# Designing a minibinder against endoribonuclease YbeY

The target is endoribonuclease YbeY from an unclassified member of the Enterobacteriaceae, possibly a single domain of the protein. The binding site combines a helical patch, several strands and adjoining loops.

Target sequence: MQKIILHYYSYHKCDAFIPVKSILYHWLDIILPYLIKKSIEITICIVNQKYIKMLNYKFLKINKTTNVLSFPSKIHKNKRLFLGEIILCPDIIYEETIQYHKKIIEHYAHLIVHSILHLFTFDHDNEYNANIMENQEIDLLHILGYQNPYKK

Starting minibinder, 94 residues: MKEFTKEEVAKMTKEELEAEIDELLDNEDYEGVMKFAEEIFEGNPEFLNSEEMKSARELFKILIKAFKNGTLTDSMKARLMILLIILLAAFENQ

Structure prediction before any mutation:
């Protein structure tokens, strides 16, 4: 049976919805078996706009806030793969739900699925067709019980 | 390169920690980052008892090993920055 170790850290206090560890773990527990059979370890951090902008600039040279960043890792533990880190900014994610008329839970699920697929793409150094990735996102979100995020 | 004792780190305010973290990251002083994180972990054992901080310490040990072996990647450098932000959050919430 695949084992999933989720490291969850929150350095952010706000009134906006922030997904708790159990929700994030639930999504990972459902979707990861479709992507890999090996046990995995992953970190999800909740940060404010200051710190996600700092990370975006220092490592991607983009001097802007963003909704999510992902950092793939090449660290291998004994029988586990450390997949990497996903960094979420609740304030920006909330603003996007207003701008795009999305439900907050579904939007977080989409961002998590998107980030997971990107972490796997970096691990393989494969070119990835955006259309193929969107189809995988739609499939995984349907498995979670959520609608196609690209539908109008 | 500025070095800190456990006692000095334990006395820092949030603003002092943020300023030091910002300076270390701006200078890309990853040796300084690891020394600073180690002093925080060693100087503040009470908050290290949480499951969140135990997990952060395990990640830090992996990153120290990668640094010593010369295998620290850009994603691992980002993890060091994330680790410092996590330590600041833990210290602030003391």
């Amino acid at each position: 049976m695949q084992k999933i170790i989720l490291h969850y850290y929150s350095y952010h206090k706000c009134d906006a919805f922030i997904p708790v560890k159990s929700i994030l773990y639930h999504w990972l527990d459902i979707i990861l078996p479709y992507l890999i059979k090996k046990s995995i370890e992953i970190t999800i951090c909740i940060v404010n706009q200051k710190y996600i902008k700092m990370l975006n600039y220092k490592f991607l040279k983009i001097n802007k806030t963003t909704n999510v960043l992902s950092f793939p890792s090449k660290i291998h533990k004994n029988k586990r793969l450390f997949l990497g880190e996903i960094i979420l900014c609740p304030d920006i994610i909330y603003e996007e739900t207003i701008q795009y008329h999305k439900k907050i839970i579904e939007h977080y699920a989409h961002l998590i699925v998107h980030s997971i697929l990107h972490l796997f793409t970096f691990d393989h150094d494969n070119e990835y067709n955006a259309n193929i990735m969107e189809n995988q996102e739609i499939d995984l979100l349907h498995i979670l019980g959520y609608q196609n995020p690209y539908k109008k | 390169m500025k070095e800190f004792t456990k006692e000095e780190v334990a006395k820092m305010t949030k603003e002092e920690l943020e300023a030091e973290i910002d300076e270390l990251l701006d200078n890309e002083d990853y040796e300084g980052v690891m020394k600073f994180a180690e002093e925080i972990f060693e100087g503040n054992p009470e908050f290290l008892n949480s499951e969140e901080m135990k997990s952060a310490r395990e990640l830090f040990k992996i990153l120290i090993k990668a640094f010593k072996n010369g295998t620290l990647t850009d994603s691992m450098k980002a993890r060091l920055m994330i680790l410092l932000i996590i330590l600041l959050a833990a210290f602030e919430n003391q």

All structures here are computed, as is every judgment that a swap strengthens, weakens or preserves binding; nothing is measured. Each design is made from, and compared with, the baseline, meaning the best design so far.

## Around the target's Lys58 and Tyr11

Binder Leu25, in helix 2, hydrogen-bonds through its backbone to target Lys58. What happens on changing leucine 25 to alanine?

The swap is predicted to be tolerated, and the baseline stays. The hydrogen bond survives, as expected for one that needs no particular side chain.

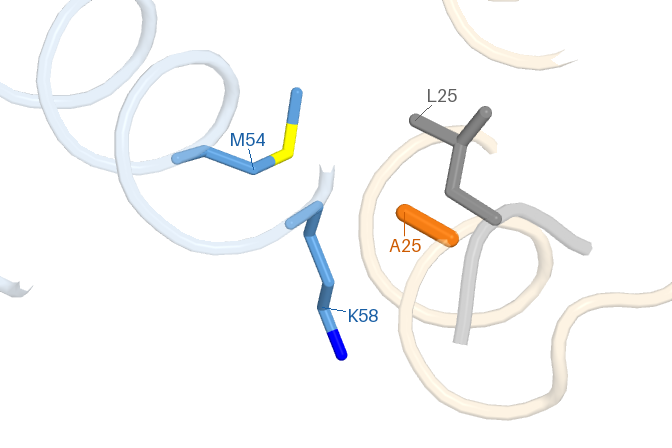
Leucine 25 to alanine near target Met54 and Lys58, with the old side chain gray, the new one orange and target residues blue. These views use one predicted model apiece and draw its polar contacts as dashes; some don't hold up in repeat predictions, and the text doesn't count them.

Binder Ala89, in helix 6, rests against target Tyr11. How does alanine 89 to leucine fare?

Predicted affinity is about the same, so the swap is not kept. Leucine reaches target Tyr51 as well as Tyr11, but other contacts fade, including binder Ile85 with Tyr11, perhaps cancelling the gain.

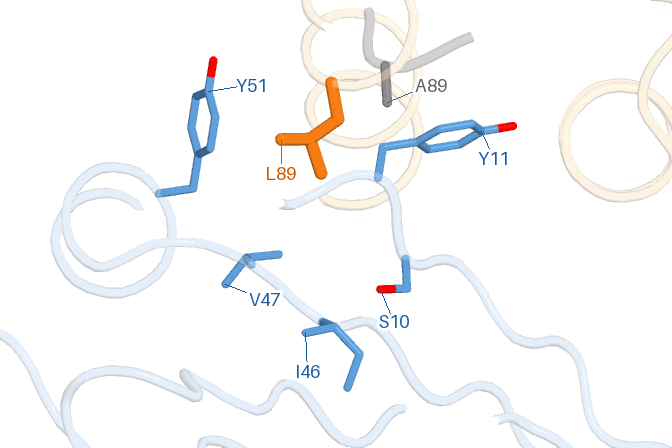
Alanine 89 to leucine, with target Tyr11 and Tyr51.

Back at the binder's backbone bond to target Lys58, what does leucine 25 to glutamate do?

It is predicted to be harmless, and the baseline is unchanged. Glutamate touches target Met54 and forms a salt bridge with Lys58, while binder Met81 loses target Lys58 and Phe59. A new salt bridge need not bring a net gain.

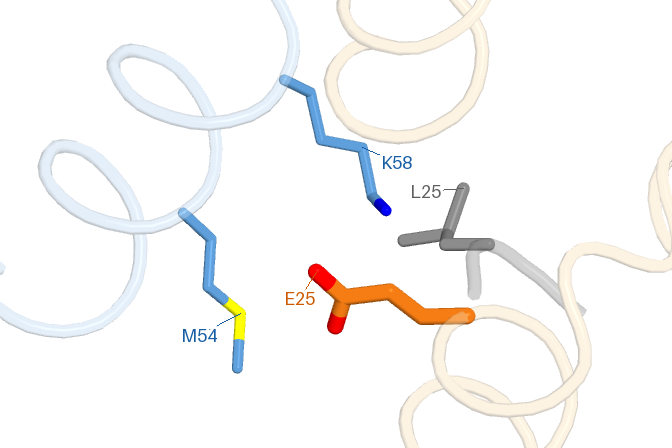
Leucine 25 to glutamate, with target Met54 and Lys58.

Binder Leu88, in helix 6, lies against target Tyr11. What follows from leucine 88 to glutamine?

The calculation disfavors it and yields no reliable placement of the binder. A polar amide probably suits this aromatic patch less well than leucine does.

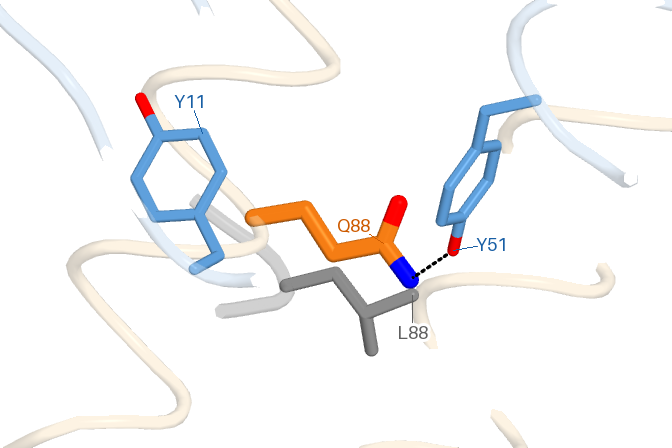
Leucine 88 to glutamine, with target Tyr11 and Tyr51.

Binder Leu25 bonds to target Lys58, and Met76 in helix 6 touches target Ile75. What if leucine 25 to asparagine is paired with methionine 76 to arginine?

The pair is predicted to be severely damaging, and the binding position becomes uncertain. A charge beside hydrophobic Ile75 is a plausible cause, since position 25 accepts other swaps, but neither change is tested alone.

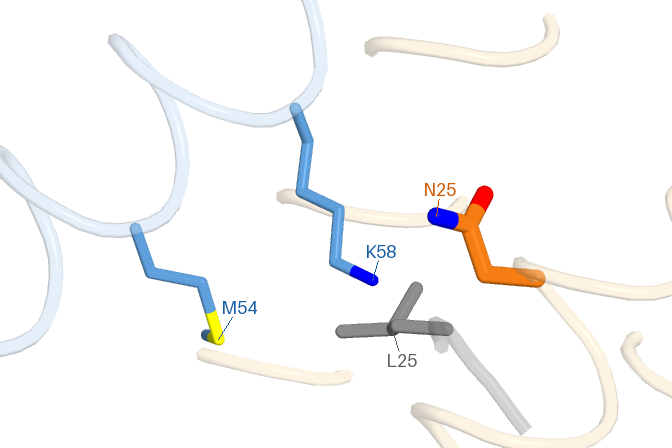
Leucine 25 to asparagine, with target Met54 and Lys58.

Returning to binder Ala89 and its contact with target Tyr11, what about alanine 89 to isoleucine?

This is predicted to improve binding and becomes the baseline. Isoleucine spans target Tyr9, Ser10 and Tyr11, and binder Glu92 also meets Tyr11. Because leucine is equally large yet brings no benefit, shape seems to matter: branching near the backbone may fit this stretch better.

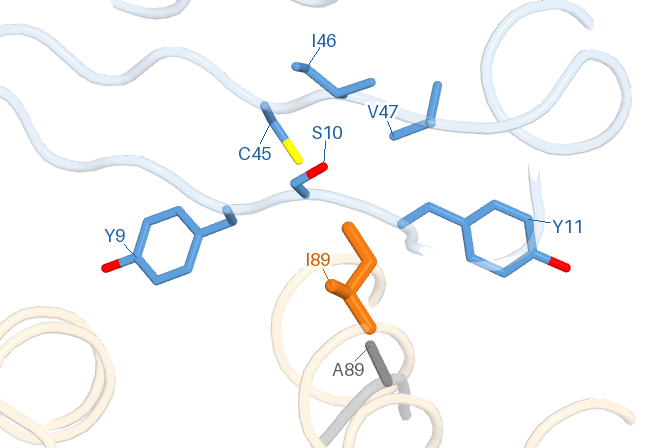
Alanine 89 to isoleucine, with target Tyr9, Ser10 and Tyr11.

## Across the target's strands and their margins

Binder Ser55, in helix 5, hydrogen-bonds to target His7, while Asn93 in helix 6 bonds to target His12 and the backbone of Ser10. What comes of serine 55 to aspartate with asparagine 93 to alanine?

Predicted affinity is far lower, with no dependable model of the complex. Aspartate may be repelled by nearby target Glu41, and alanine cannot make side-chain hydrogen bonds. Either or both could be responsible.

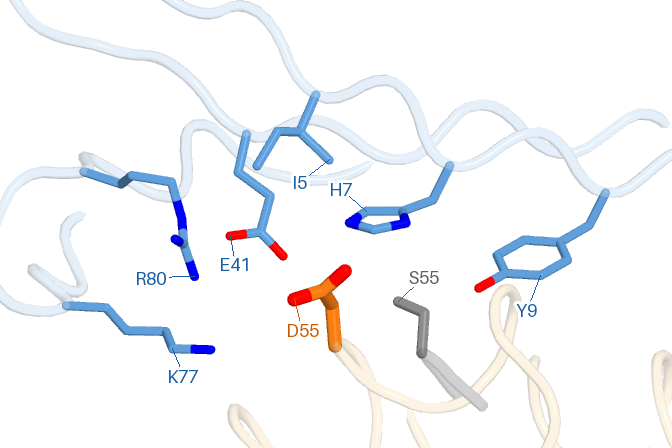
Serine 55 to aspartate, with target His7, Tyr9, Glu41 and Lys77.

Binder Ile82, in helix 6, nestles among target Leu55, Phe71, Glu85 and Ile87. What is the effect of isoleucine 82 to alanine?

The swap is predicted to be very harmful, and the binder can no longer be placed with confidence. A methyl group probably leaves this largely hydrophobic pocket unfilled.

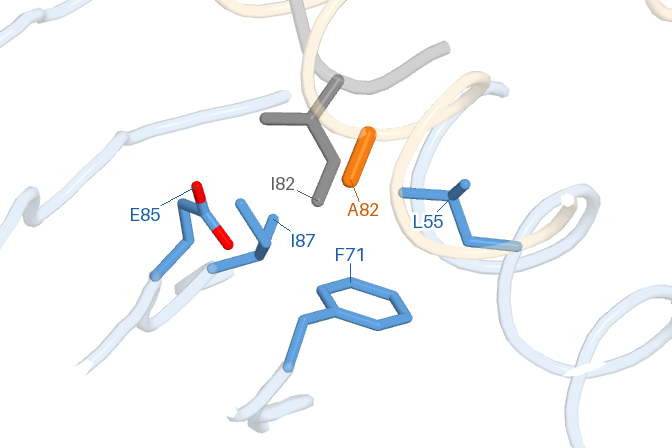
Isoleucine 82 to alanine, with target Leu55, Phe71, Glu85 and Ile87.

Binder Glu52, in helix 5, leans on target Tyr9 and makes a backbone hydrogen bond to it. How does glutamate 52 to glutamine compare?

It is predicted to impair binding. Glutamine makes no consistent target contact. Losing a charge does not obviously explain losing a backbone bond, so the binder may sit slightly differently.

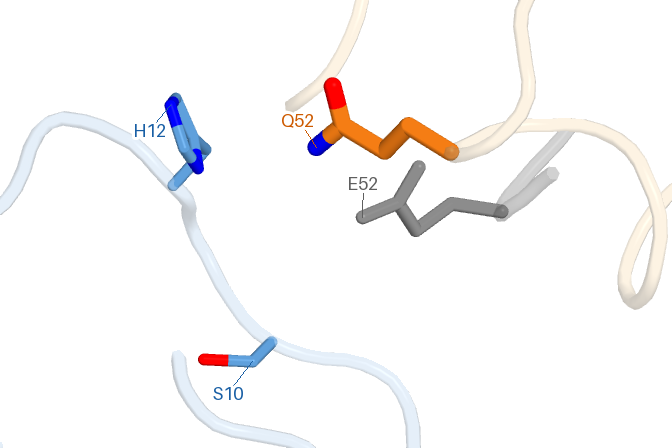
Glutamate 52 to glutamine near target Ser10 and His12, with the old binder overlaid on the new pose.

Binder Ser55 offers its hydroxyl to target His7. What does serine 55 to threonine change?

Predicted affinity is lower. Threonine still touches His7 but loses the hydrogen bond, possibly because its extra methyl group turns the hydroxyl away.

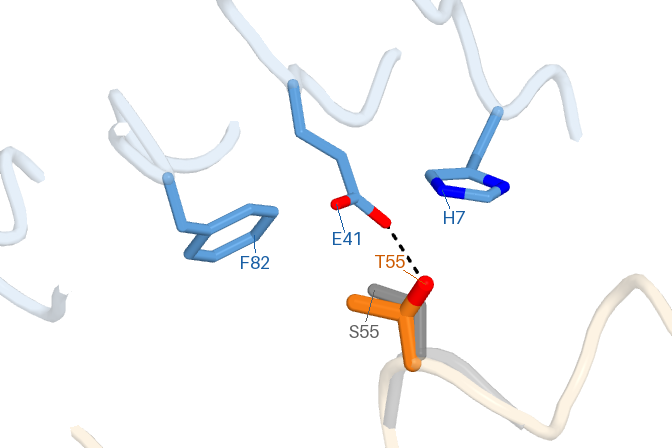
Serine 55 to threonine near target His7, Glu41 and Phe82, with the old binder overlaid on the new pose.

Binder Asp74, in helix 6, only grazes target Phe59. What results from aspartate 74 to asparagine?

The swap is disfavored by the calculation. Asparagine brushes Phe59 just as lightly, so the contacts do not explain the result.

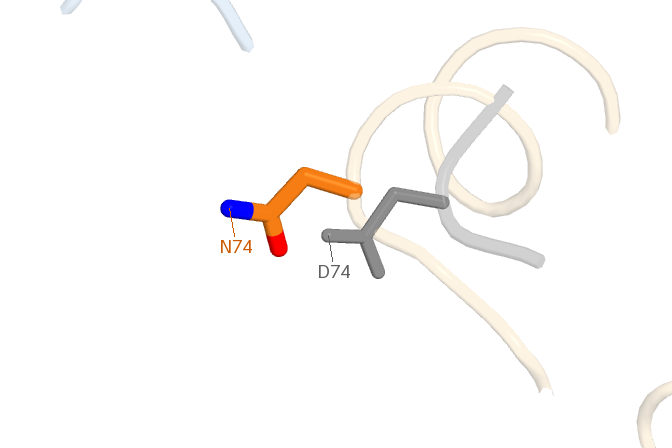
Aspartate 74 to asparagine, with no target residue close enough to draw.

Binder Ser55 bonds to target His7, and Ala78 in helix 6 sits against target Phe59. How does serine 55 to threonine behave together with alanine 78 to tyrosine?

The combination is predicted to be heavily damaging, and no trustworthy arrangement emerges. Threonine alone costs less, which suggests that tyrosine adds harm, probably by crowding a tight space.

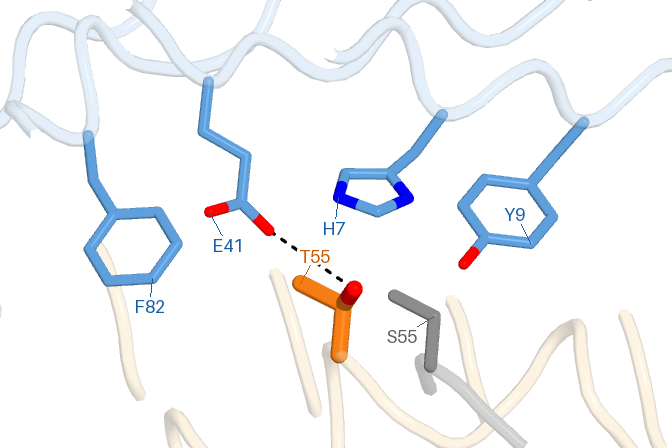
Serine 55 to threonine, with target His7, Tyr9, Glu41 and Phe82.

In the target pocket of Leu55, Phe71, Glu85 and Ile87, what happens with the binder swap isoleucine 82 to valine?

It is predicted to be harmful, though less so than alanine. Valine keeps Phe71 and Glu85 but no longer reaches Leu55 or Ile87. The trend from isoleucine through valine to alanine suggests that filling the pocket matters.

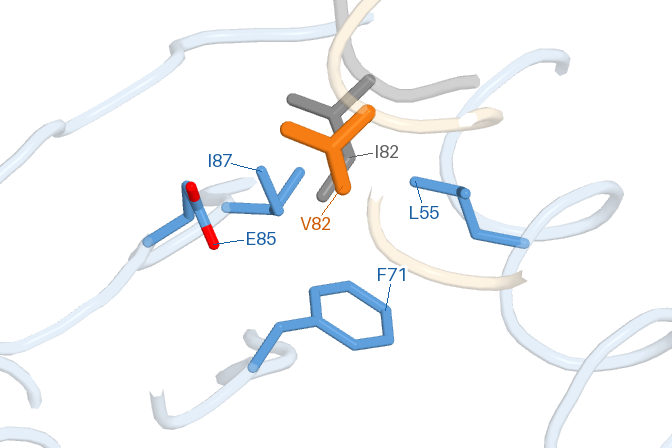
Isoleucine 82 to valine, with target Leu55, Phe71, Glu85 and Ile87.

Binder Arg79, in helix 6, touches target Ile75 and forms a salt bridge with Glu85. How does arginine 79 to isoleucine turn out?

The calculation disfavors it. Isoleucine contacts only target Ser73, and the salt bridge is gone. Target Glu85 probably needs a long, positively charged partner.

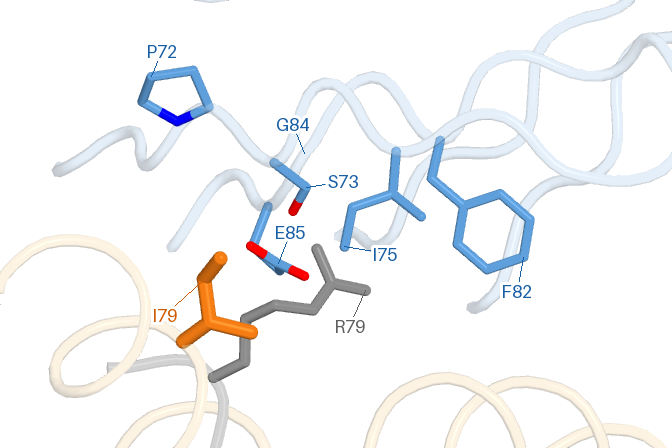
Arginine 79 to isoleucine, with target Ser73, Ile75 and Glu85.

Binder Ser55 still hydrogen-bonds to target His7. What does serine 55 to histidine bring?

It is predicted to be strongly advantageous and becomes the baseline. Histidine hydrogen-bonds to target His7, Thr43 and Lys77, and lies against His7 and Phe82. Unlike serine or threonine, it offers a flat ring that can both donate and accept hydrogen bonds, which likely suits this mixed polar and aromatic surface.

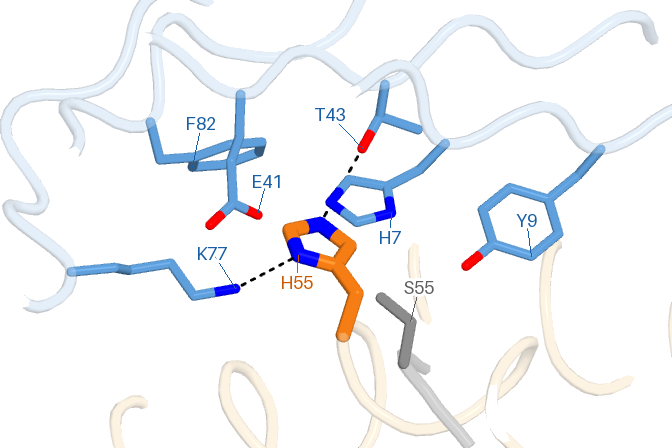
Serine 55 to histidine, with target His7, Thr43, Lys77 and Phe82.

## Beside the target's Lys58 and Tyr9

Binder Asp26, in helix 2, makes a backbone hydrogen bond to target Lys58, while Ala56 in helix 5 has no consistent target contact. What follows from aspartate 26 to glutamate plus alanine 56 to glutamine?

The pair is predicted to be helpful and is kept. Glu26 retains the backbone bond, and Gln56 reaches target Tyr9. Binder His55 trades its hydrogen bonds with target His7 and Thr43 for one with Glu41. The Tyr9 contact may contribute, but neither swap can be credited separately.

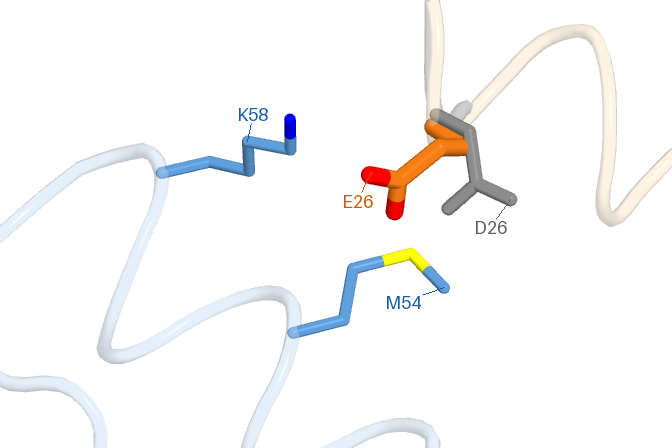
Aspartate 26 to glutamate, with target Met54 and Lys58.

## The whole interface

The best design carries alanine 89 to isoleucine, serine 55 to histidine, aspartate 26 to glutamate and alanine 56 to glutamine. Its modelled interface is confident, and its predicted affinity is far higher than that of the starting binder.

Final sequence: MKEFTKEEVAKMTKEELEAEIDELLENEDYEGVMKFAEEIFEGNPEFLNSEEMKHQRELFKILIKAFKNGTLTDSMKARLMILLIILLIAFENQ

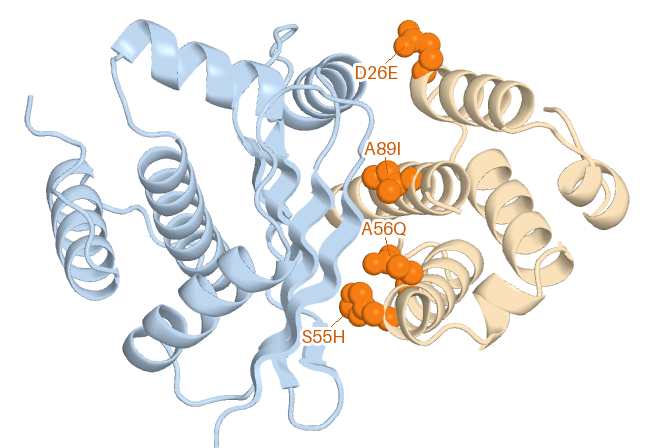
The final complex, with the target pale blue, the binder pale orange and side chains that differ from the start as orange spheres.

The predictions favor a well-fitted hydrophobic face on binder helix 6: isoleucine at 82 to fill the pocket by target Leu55, Phe71 and Ile87, isoleucine at 89 along target Tyr9 to Tyr11, and leucine at 88 by the target's tyrosines. Position 78 appears to need a small side chain against target Phe59.

Around that face, they favor arginine at binder position 79 to pair with target Glu85, and histidine at 55 for ring contacts and hydrogen bonds near target His7, Glu41, Lys77 and Phe82. Binder Glu26 and Gln56 are favored as a pair, while position 25 accepts alanine or glutamate without benefit.

The calculations argue against shrinking binder Ile82, putting glutamine at 88 or threonine at 55, and removing the charge of Glu52, Asp74 or Arg79. Binder Arg76, Tyr78, Asp55, Asn25 and Ala93 also warrant caution, though each appears only in a disfavored pair.